# Designing a minibinder for the UPF0102 protein LS69_001845

The target is LS69_001845, a UPF0102 protein from an unclassified *Helicobacter*, or possibly one domain of it. The site combines a stretch of strand, one face of a helix and nearby loops. A 68-residue minibinder meets it with its first helix and third strand.

Target sequence: MDSKDFRNTTQKGKEAEEAACRFLIEQGFEIIERNFYTRFGELDIVAKKQEVLYFVEVKSGVGFEPVYNLNPSKLEKLTKTLNIYLKTHRIAMPYCLSALVLFKSMPKDSFEIRWLENLTMF

Starting binder: MRITGILEDPTPAEVRAMADRLSRRGLRELRAMVARGEFPARVPVSLYVRDEDGLRQVLNETWYSYNP

Here is the predicted structure of the unmutated complex.
Amino acid sequence: MDSKDFRNTTQKGKEAEEAACRFLIEQGFEIIERNFYTRFGELDIVAKKQEVLYFVEVKSGVGFEPVYNLNPSKLEKLTKTLNIYLKTHRIAMPYCLSALVLFKSMPKDSFEIRWLENLTMF
Amino acid sequence: MRITGILEDPTPAEVRAMADRLSRRGLRELRAMVARGEFPARVPVSLYVRDEDGLRQVLNETWYSYNP
Repeated sequence: MDSKDFRNTTQKGKEAEEAACRFLIEQGFEIIERNFYTRFGELDIVAKKQEVLYFVEVKSGVGFEPVYNLNPSKLEKLTKTLNIYLKTHRIAMPYCLSALVLFKSMPKDSFEIRWLENLTMF
Repeated sequence: MRITGILEDPTPAEVRAMADRLSRRGLRELRAMVARGEFPARVPVSLYVRDEDGLRQVLNETWYSYNP
């Protein structure tokens, strides 16, 4: 097995998260925290805009995926993790769970981005 | 450009299927806008459900064409 392939997969994940942060900042979000970990799971990006807190899951894609691929088990883990964040930081403001899916596009260094503001609608 | 749909008394499966359809349409429209030279581009996509509890939004997404 070529270690280059393993590193490239890890590198693509980091590249997608960096692009996501730049995009959110350009859309007027403030990045509050990144990569918040608990025993139940992790939060990729915590961002804020207009006094609403956004827990943003970042995905990189190579093709179209259905809008709601979060299964109930994953949603439960994300909810437990975000509840710990809310308690730890004594958050009392409105919040939601969001997703940002990035697809590399042409020309080079361009993305097609799917922003899902509130995943809990389902 | 904005894409909006509404379903009357749908099943959960119908909601998922329509959400996928509208989202795919949003991406096609985004790509068409970029091909016409409309860049940066964005396409909001919304889906609503009307049932005995009233009208509520069940899909709120936006497609963007983005070049950092």

All structures and binding effects here are inferred by computation, not observed. Each candidate makes substitutions in the best binder so far, called the parent, and is compared with it.

## 1. Positions 57 and 61

This candidate has phenylalanine in place of Gln57 and arginine in place of Glu61, both in the strand. Gln57 grazes target Met121, while Glu61 lies against target Leu116 and forms a salt bridge with target Arg114. Is this a stronger binder than the parent, or a weaker one?

Prediction: A much weaker one.

No reliable bound arrangement emerges. Arginine may repel target Arg114, though the phenylalanine could share the blame.

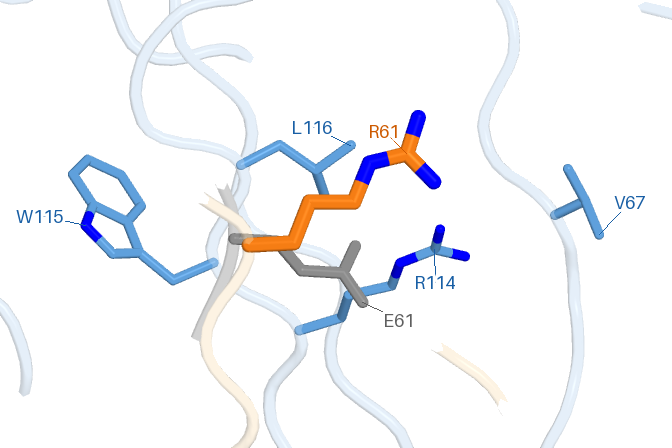
Arginine (new, orange) in place of Glu61 (old, gray), with target Val67, Arg114, Trp115 and Leu116 in blue. These views use one predicted model apiece and draw its polar contacts as dashes; only those that persist from model to model count as bonds in the text.

## 2. Positions 31 and 57

Next come phenylalanine in place of Arg31, a helix residue salt-bridged to target Glu112, and histidine in place of Gln57, beside target Met121. How does this candidate fare?

Prediction: It fares far worse.

Its placement on the target is uncertain. Phenylalanine cannot keep the salt bridge, a plausible cause, but the histidine's effect cannot be separated.

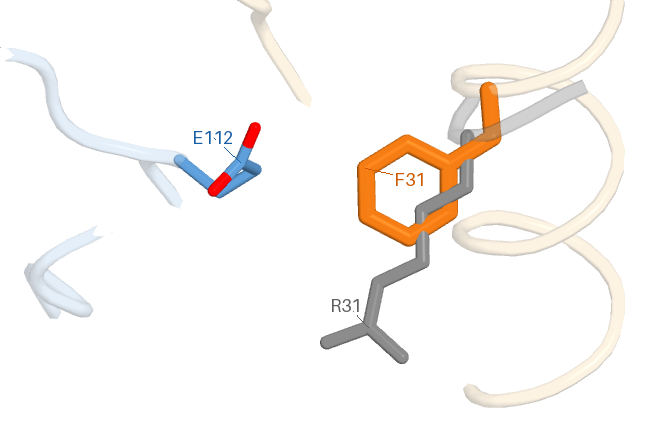
Phenylalanine in place of Arg31, with target Glu112.

## 3. Positions 23 and 60

Here we have leucine in place of Ser23 and lysine in place of Asn60. From the helix, Ser23 hydrogen-bonds to target Arg114. In the strand, Asn60 touches target Met121 and bonds to target Glu117, including backbone to backbone. What verdict would you give?

Prediction: Unfavourable; binding goes down.

Leu23 only brushes target Pro66 and Arg114. Lys60 forms a salt bridge with target Glu117 but loses the backbone pairing. The new charge pair apparently cannot repay the lost hydrogen bonds.

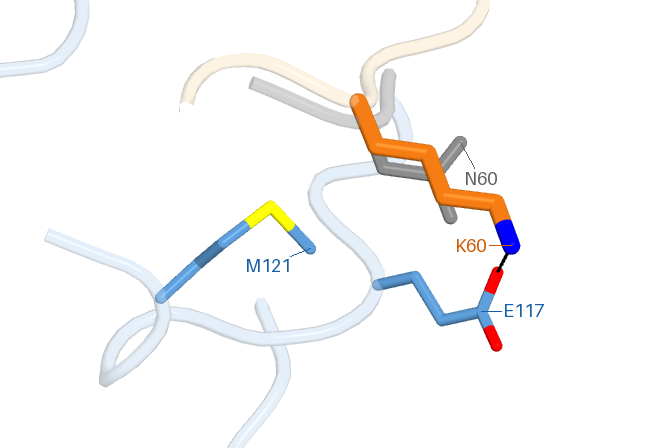
Lysine in place of Asn60, with target Glu117 and Met121.

## 4. Position 66

At the strand's end, Tyr66 rests against target Phe23, Glu26 and Ile113, hydrogen-bonding to Glu26 and pairing backbones with target Phe111. What does tryptophan in place of Tyr66 do to binding?

Prediction: It enhances binding.

Trp66 keeps those interactions and also reaches target Ala19, Arg22 and Phe111. Its larger ring probably covers this patch more fully while still supplying a hydrogen-bond donor. This candidate becomes the parent.

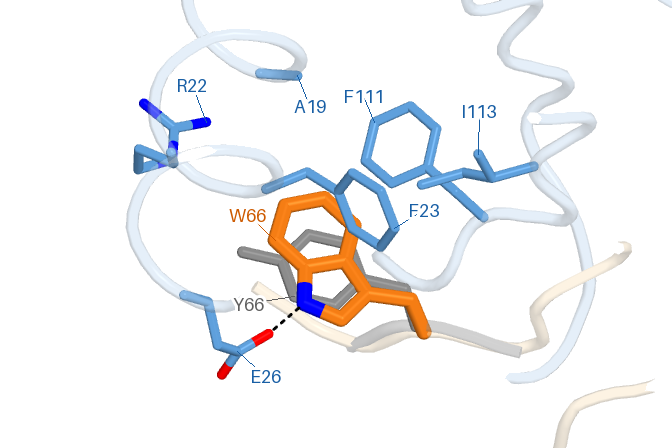
Tryptophan in place of Tyr66, with target Ala19, Arg22, Phe23, Glu26, Phe111 and Ile113.

## 5. Position 61

Glu61 pairs its charge with target Arg114 and leans on target Leu116. Does alanine in place of Glu61 cost us anything?

Prediction: Yes, a great deal of binding is lost.

Ala61 still touches target Leu116 but no longer reaches Arg114, and binder Asp20 loses its packing against target Val67. A methyl group seems a poor replacement for the arginine's polar partner.

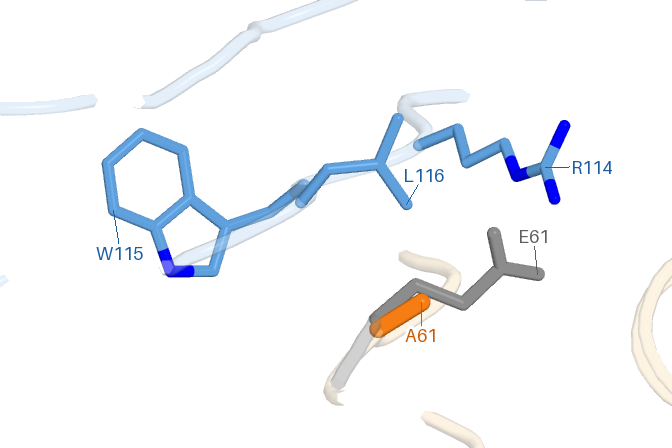
Alanine in place of Glu61, with target Arg114, Trp115 and Leu116.

## 6. Positions 16 and 61

Now take glutamine in place of Arg16, a helix residue with no lasting target contact, and glutamine in place of Glu61, the partner of target Arg114. Is the result stronger or weaker?

Prediction: A stronger binder.

Gln16 hydrogen-bonds to the backbone of target Val67 and lies against target Phe122. Gln61 keeps its packing and holds target Arg114 by a neutral hydrogen bond. Binder Asn67 gains a bond to target Ser110, while binder Asp20, Leu27 and Arg31 lose some packing. Neither glutamine can take sole credit, but the salt bridge at 61 appears dispensable. Both carry forward.

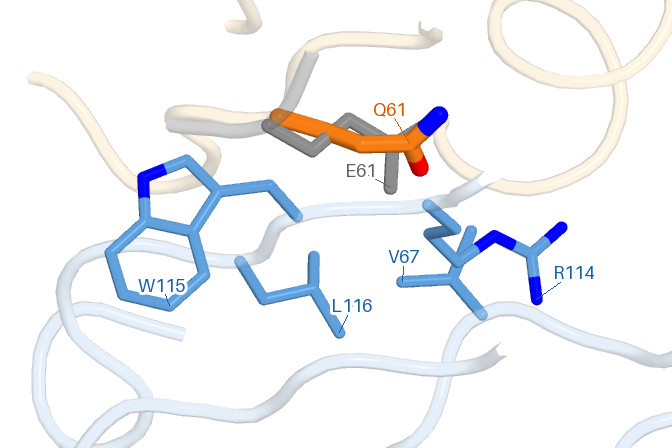
Glutamine in place of Glu61, with target Val67, Arg114, Trp115 and Leu116.

## 7. Position 66

Trp66 spans the target helix from Ala19 to Glu26, along with target Phe111 and Ile113. With tyrosine in place of Trp66, how does the binder fare?

Prediction: It fares worse.

The hydrogen bonds survive, but packing against target Ala19, Arg22 and Phe111 disappears. This mirrors candidate 4 and suggests that the ring's extra surface matters.

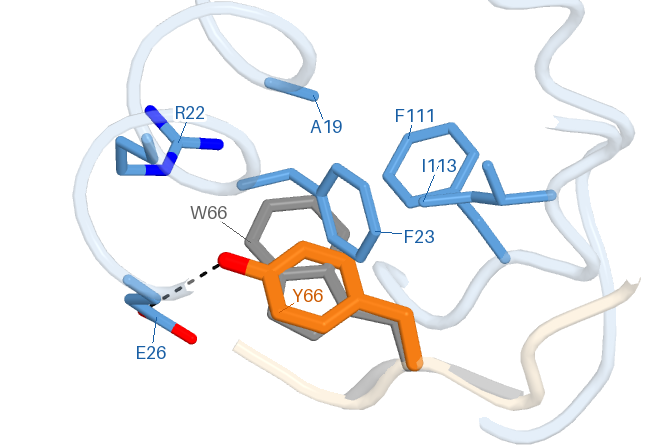
Tyrosine in place of Trp66, with target Ala19, Arg22, Phe23, Glu26, Phe111 and Ile113.

## 8. Position 63

In mid-strand, Trp63 nestles against target Phe103, Ile113 and Arg114. What is your verdict on methionine in place of Trp63?

Prediction: Strongly unfavourable; binding falls sharply.

Met63 retains only target Arg114. Binder Arg31 regains packing against target Glu112, but binder Gln16, Ser23 and Asn67 lose their hydrogen bonds to the target. A slim, flexible chain probably cannot fill the ring's space or steady the surrounding interface.

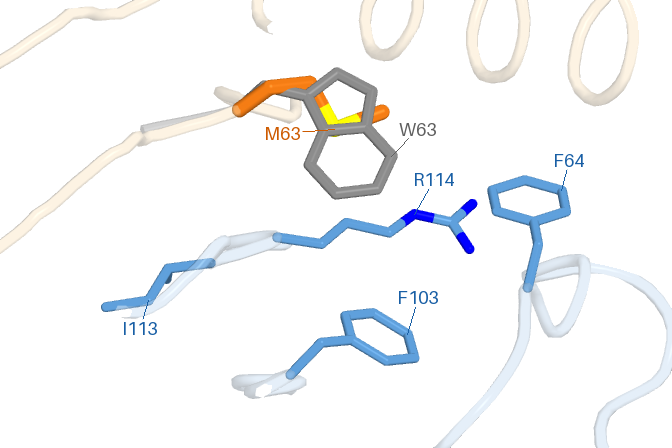
Methionine in place of Trp63, with target Phe64, Phe103, Ile113 and Arg114.

## 9. Positions 20 and 61

This candidate has arginine in place of Asp20 and leucine in place of Gln61. In the helix, Asp20 touches target Pro66 and hydrogen-bonds to the backbone of target Val67; Gln61 bonds to target Arg114. What do these substitutions do?

Prediction: They impair binding.

Arg20 trades its contacts for a salt bridge with target Glu65. Leu61 preserves the packing but cannot hydrogen-bond to target Arg114, and binder Gln16 and Ser23 lose their bonds too. The depleted polar network is a likely cause, and either substitution could be responsible.

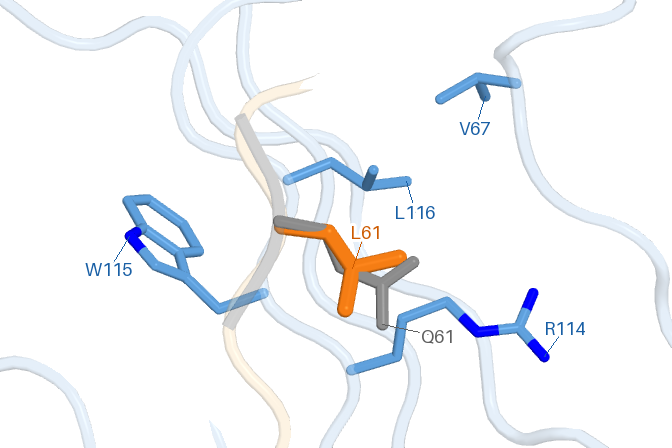
Leucine in place of Gln61, with target Val67, Arg114, Trp115 and Leu116.

## 10. Position 64

The strand's Tyr64 sits against target Phe23, Ile113 and Trp115, and pairs backbones with Ile113. Is there a cost to glycine in place of Tyr64?

Prediction: Yes, a heavy loss of binding.

No dependable complex is found. Glycine removes the ring from a hydrophobic patch and probably loosens the strand as well.

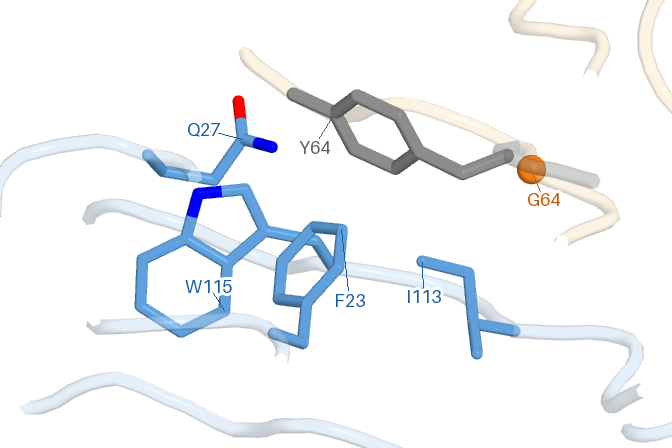
Glycine in place of Tyr64, with target Phe23, Gln27, Ile113 and Trp115.

## 11. Positions 31 and 66

Consider asparagine in place of Arg31, which pairs with target Glu112, and valine in place of Trp66, which covers the patch around target Phe23. Stronger than the parent, or weaker?

Prediction: Much weaker.

The binder has no convincing position on the target. Asparagine lacks the charge, and valine lacks the ring's reach and donor, so both may contribute.

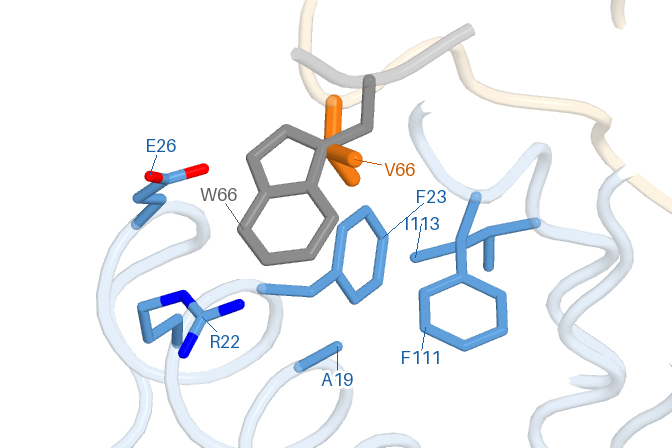
Valine in place of Trp66, with target Ala19, Arg22, Phe23, Glu26, Phe111 and Ile113.

## 12. Positions 57 and 65

Here the strand has alanine in place of Gln57 and leucine in place of Ser65. The old residues just skim target Met121 and Phe111, respectively. How does this candidate compare?

Prediction: It fares worse.

Ala57 makes no stable contact, and Leu65 only grazes target Ser105, Ser110, Phe111 and Glu112. Such faint contacts do not explain the decline.

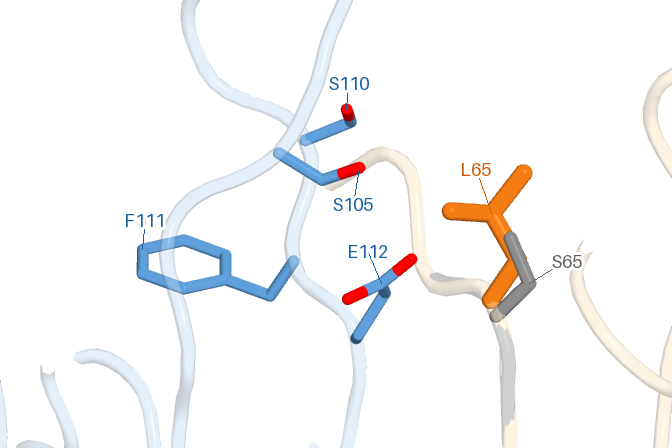
Leucine in place of Ser65, with target Ser105, Ser110, Phe111 and Glu112.

## 13. Position 59

The strand's Leu59 lightly touches target Val67, Leu116, Met121 and Phe122. How would you judge phenylalanine in place of Leu59?

Prediction: Unfavourable; binding drops.

Phe59 fits more closely against target Val67, Leu116 and Phe122. However, binder Gln16 loses its bond to target Val67, and binder Asn60 its backbone pairing with target Glu117. The added bulk may wedge those partners apart.

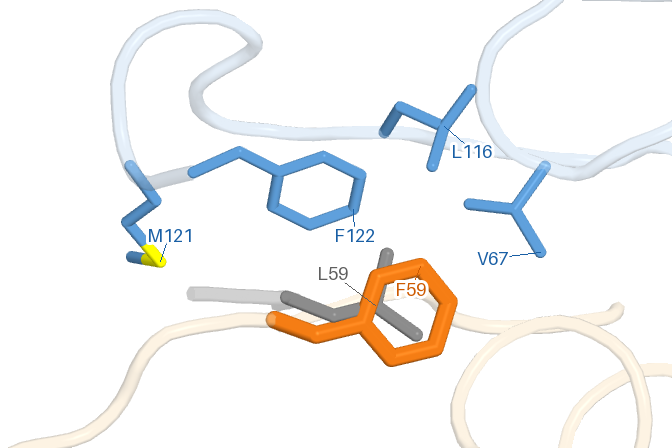
Phenylalanine in place of Leu59, with target Val67, Leu116, Met121 and Phe122.

## 14. Position 65

Ser65 makes only glancing contact with target Phe111. What does lysine in place of Ser65 do?

Prediction: It enhances binding.

Lys65 lies along target Phe111 and hydrogen-bonds to the backbone of target Met106, while binder Asn67 now touches target Ser110 without bonding to it. A long chain with a polar tip seems to suit this loop, offering a bond that leucine cannot. This becomes the parent.

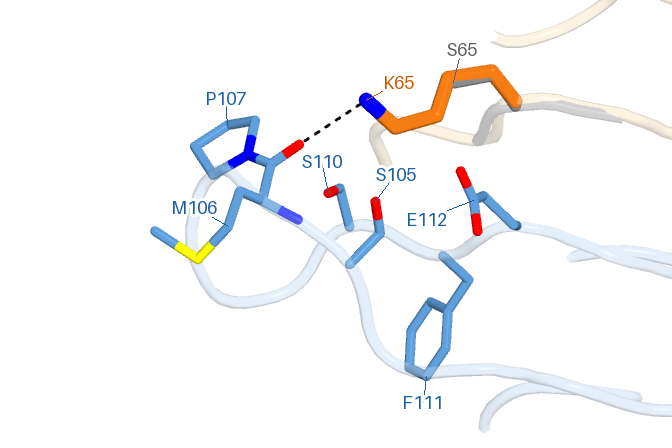
Lysine in place of Ser65, with target Ser105, Met106, Pro107, Ser110, Phe111 and Glu112.

## 15. Position 12

Early in the helix, Pro12 rests on target Phe122. Does valine in place of Pro12 cost us anything?

Prediction: No clear cost; binding roughly holds.

Val12 only brushes target Phe122, binder Gln16 and Ala19 slip off that ring, and Gln16 loses its hydrogen bond. Binder Tyr64 gains contact with target Gln27, but the contacts do not clearly explain the tie. The parent keeps its proline.

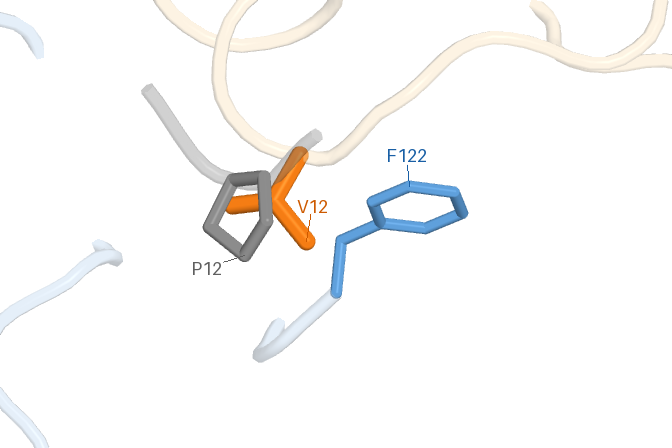
Valine in place of Pro12, with target Phe122.

## 16. Position 66

Trp66 covers the patch around target Phe23 and bonds to target Glu26 and Phe111. With glycine in place of Trp66, is the binder stronger or weaker?

Prediction: Far weaker.

The binder shifts, leaving Gly66 in faint contact with target Ser110. Binder Tyr64 takes over the bond to target Glu26, while binder Val15 and Gln16 leave target Phe122. The ring probably anchors the whole arrangement.

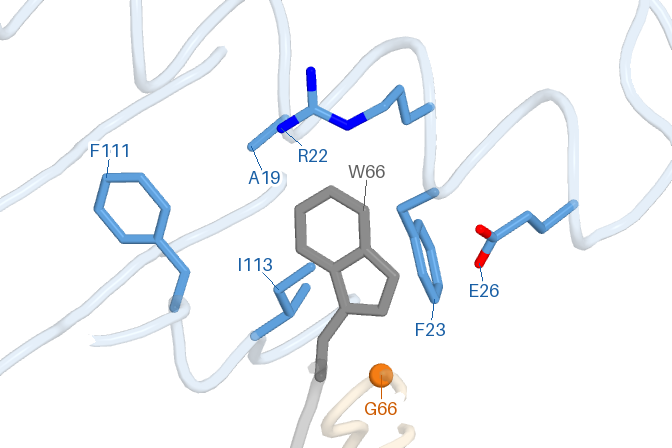
Glycine in place of Trp66, with target Ala19, Arg22, Phe23, Glu26, Phe111 and Ile113.

## What this target wants

The best design is candidate 14, carrying Gln16, Gln61, Lys65 and Trp66. It is predicted to bind far better than the starting binder, with a confidently modelled interface.

Final binder: MRITGILEDPTPAEVQAMADRLSRRGLRELRAMVARGEFPARVPVSLYVRDEDGLRQVLNQTWYKWNP

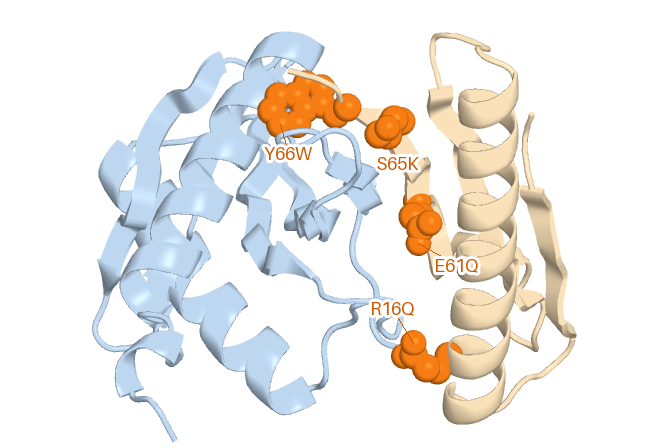
The final complex, with the target pale blue, the binder pale orange and side chains that differ from the start as orange spheres.

The predictions favor a binder strand that pairs backbones with target Phe111, Ile113, Trp115 and Glu117 and carries large aromatic side chains. Binder Trp63 meets target Phe103, while binder Tyr64 and Trp66 cover the area around target Phe23. At 66, tryptophan outperforms tyrosine.

Around this core, they favor a polar partner for target Arg114 at binder position 61, where neutral glutamine serves, and lysine at 65 to reach the target loop. In the binder helix, Gln16 and Asp20 bond to the backbone of target Val67, Ser23 to target Arg114, and Arg31 to target Glu112, though these positions were changed only alongside others.

The predictions argue against shrinking the aromatic anchors, putting alanine at 61, crowding position 59 with phenylalanine, or giving up existing hydrogen bonds for a new salt bridge.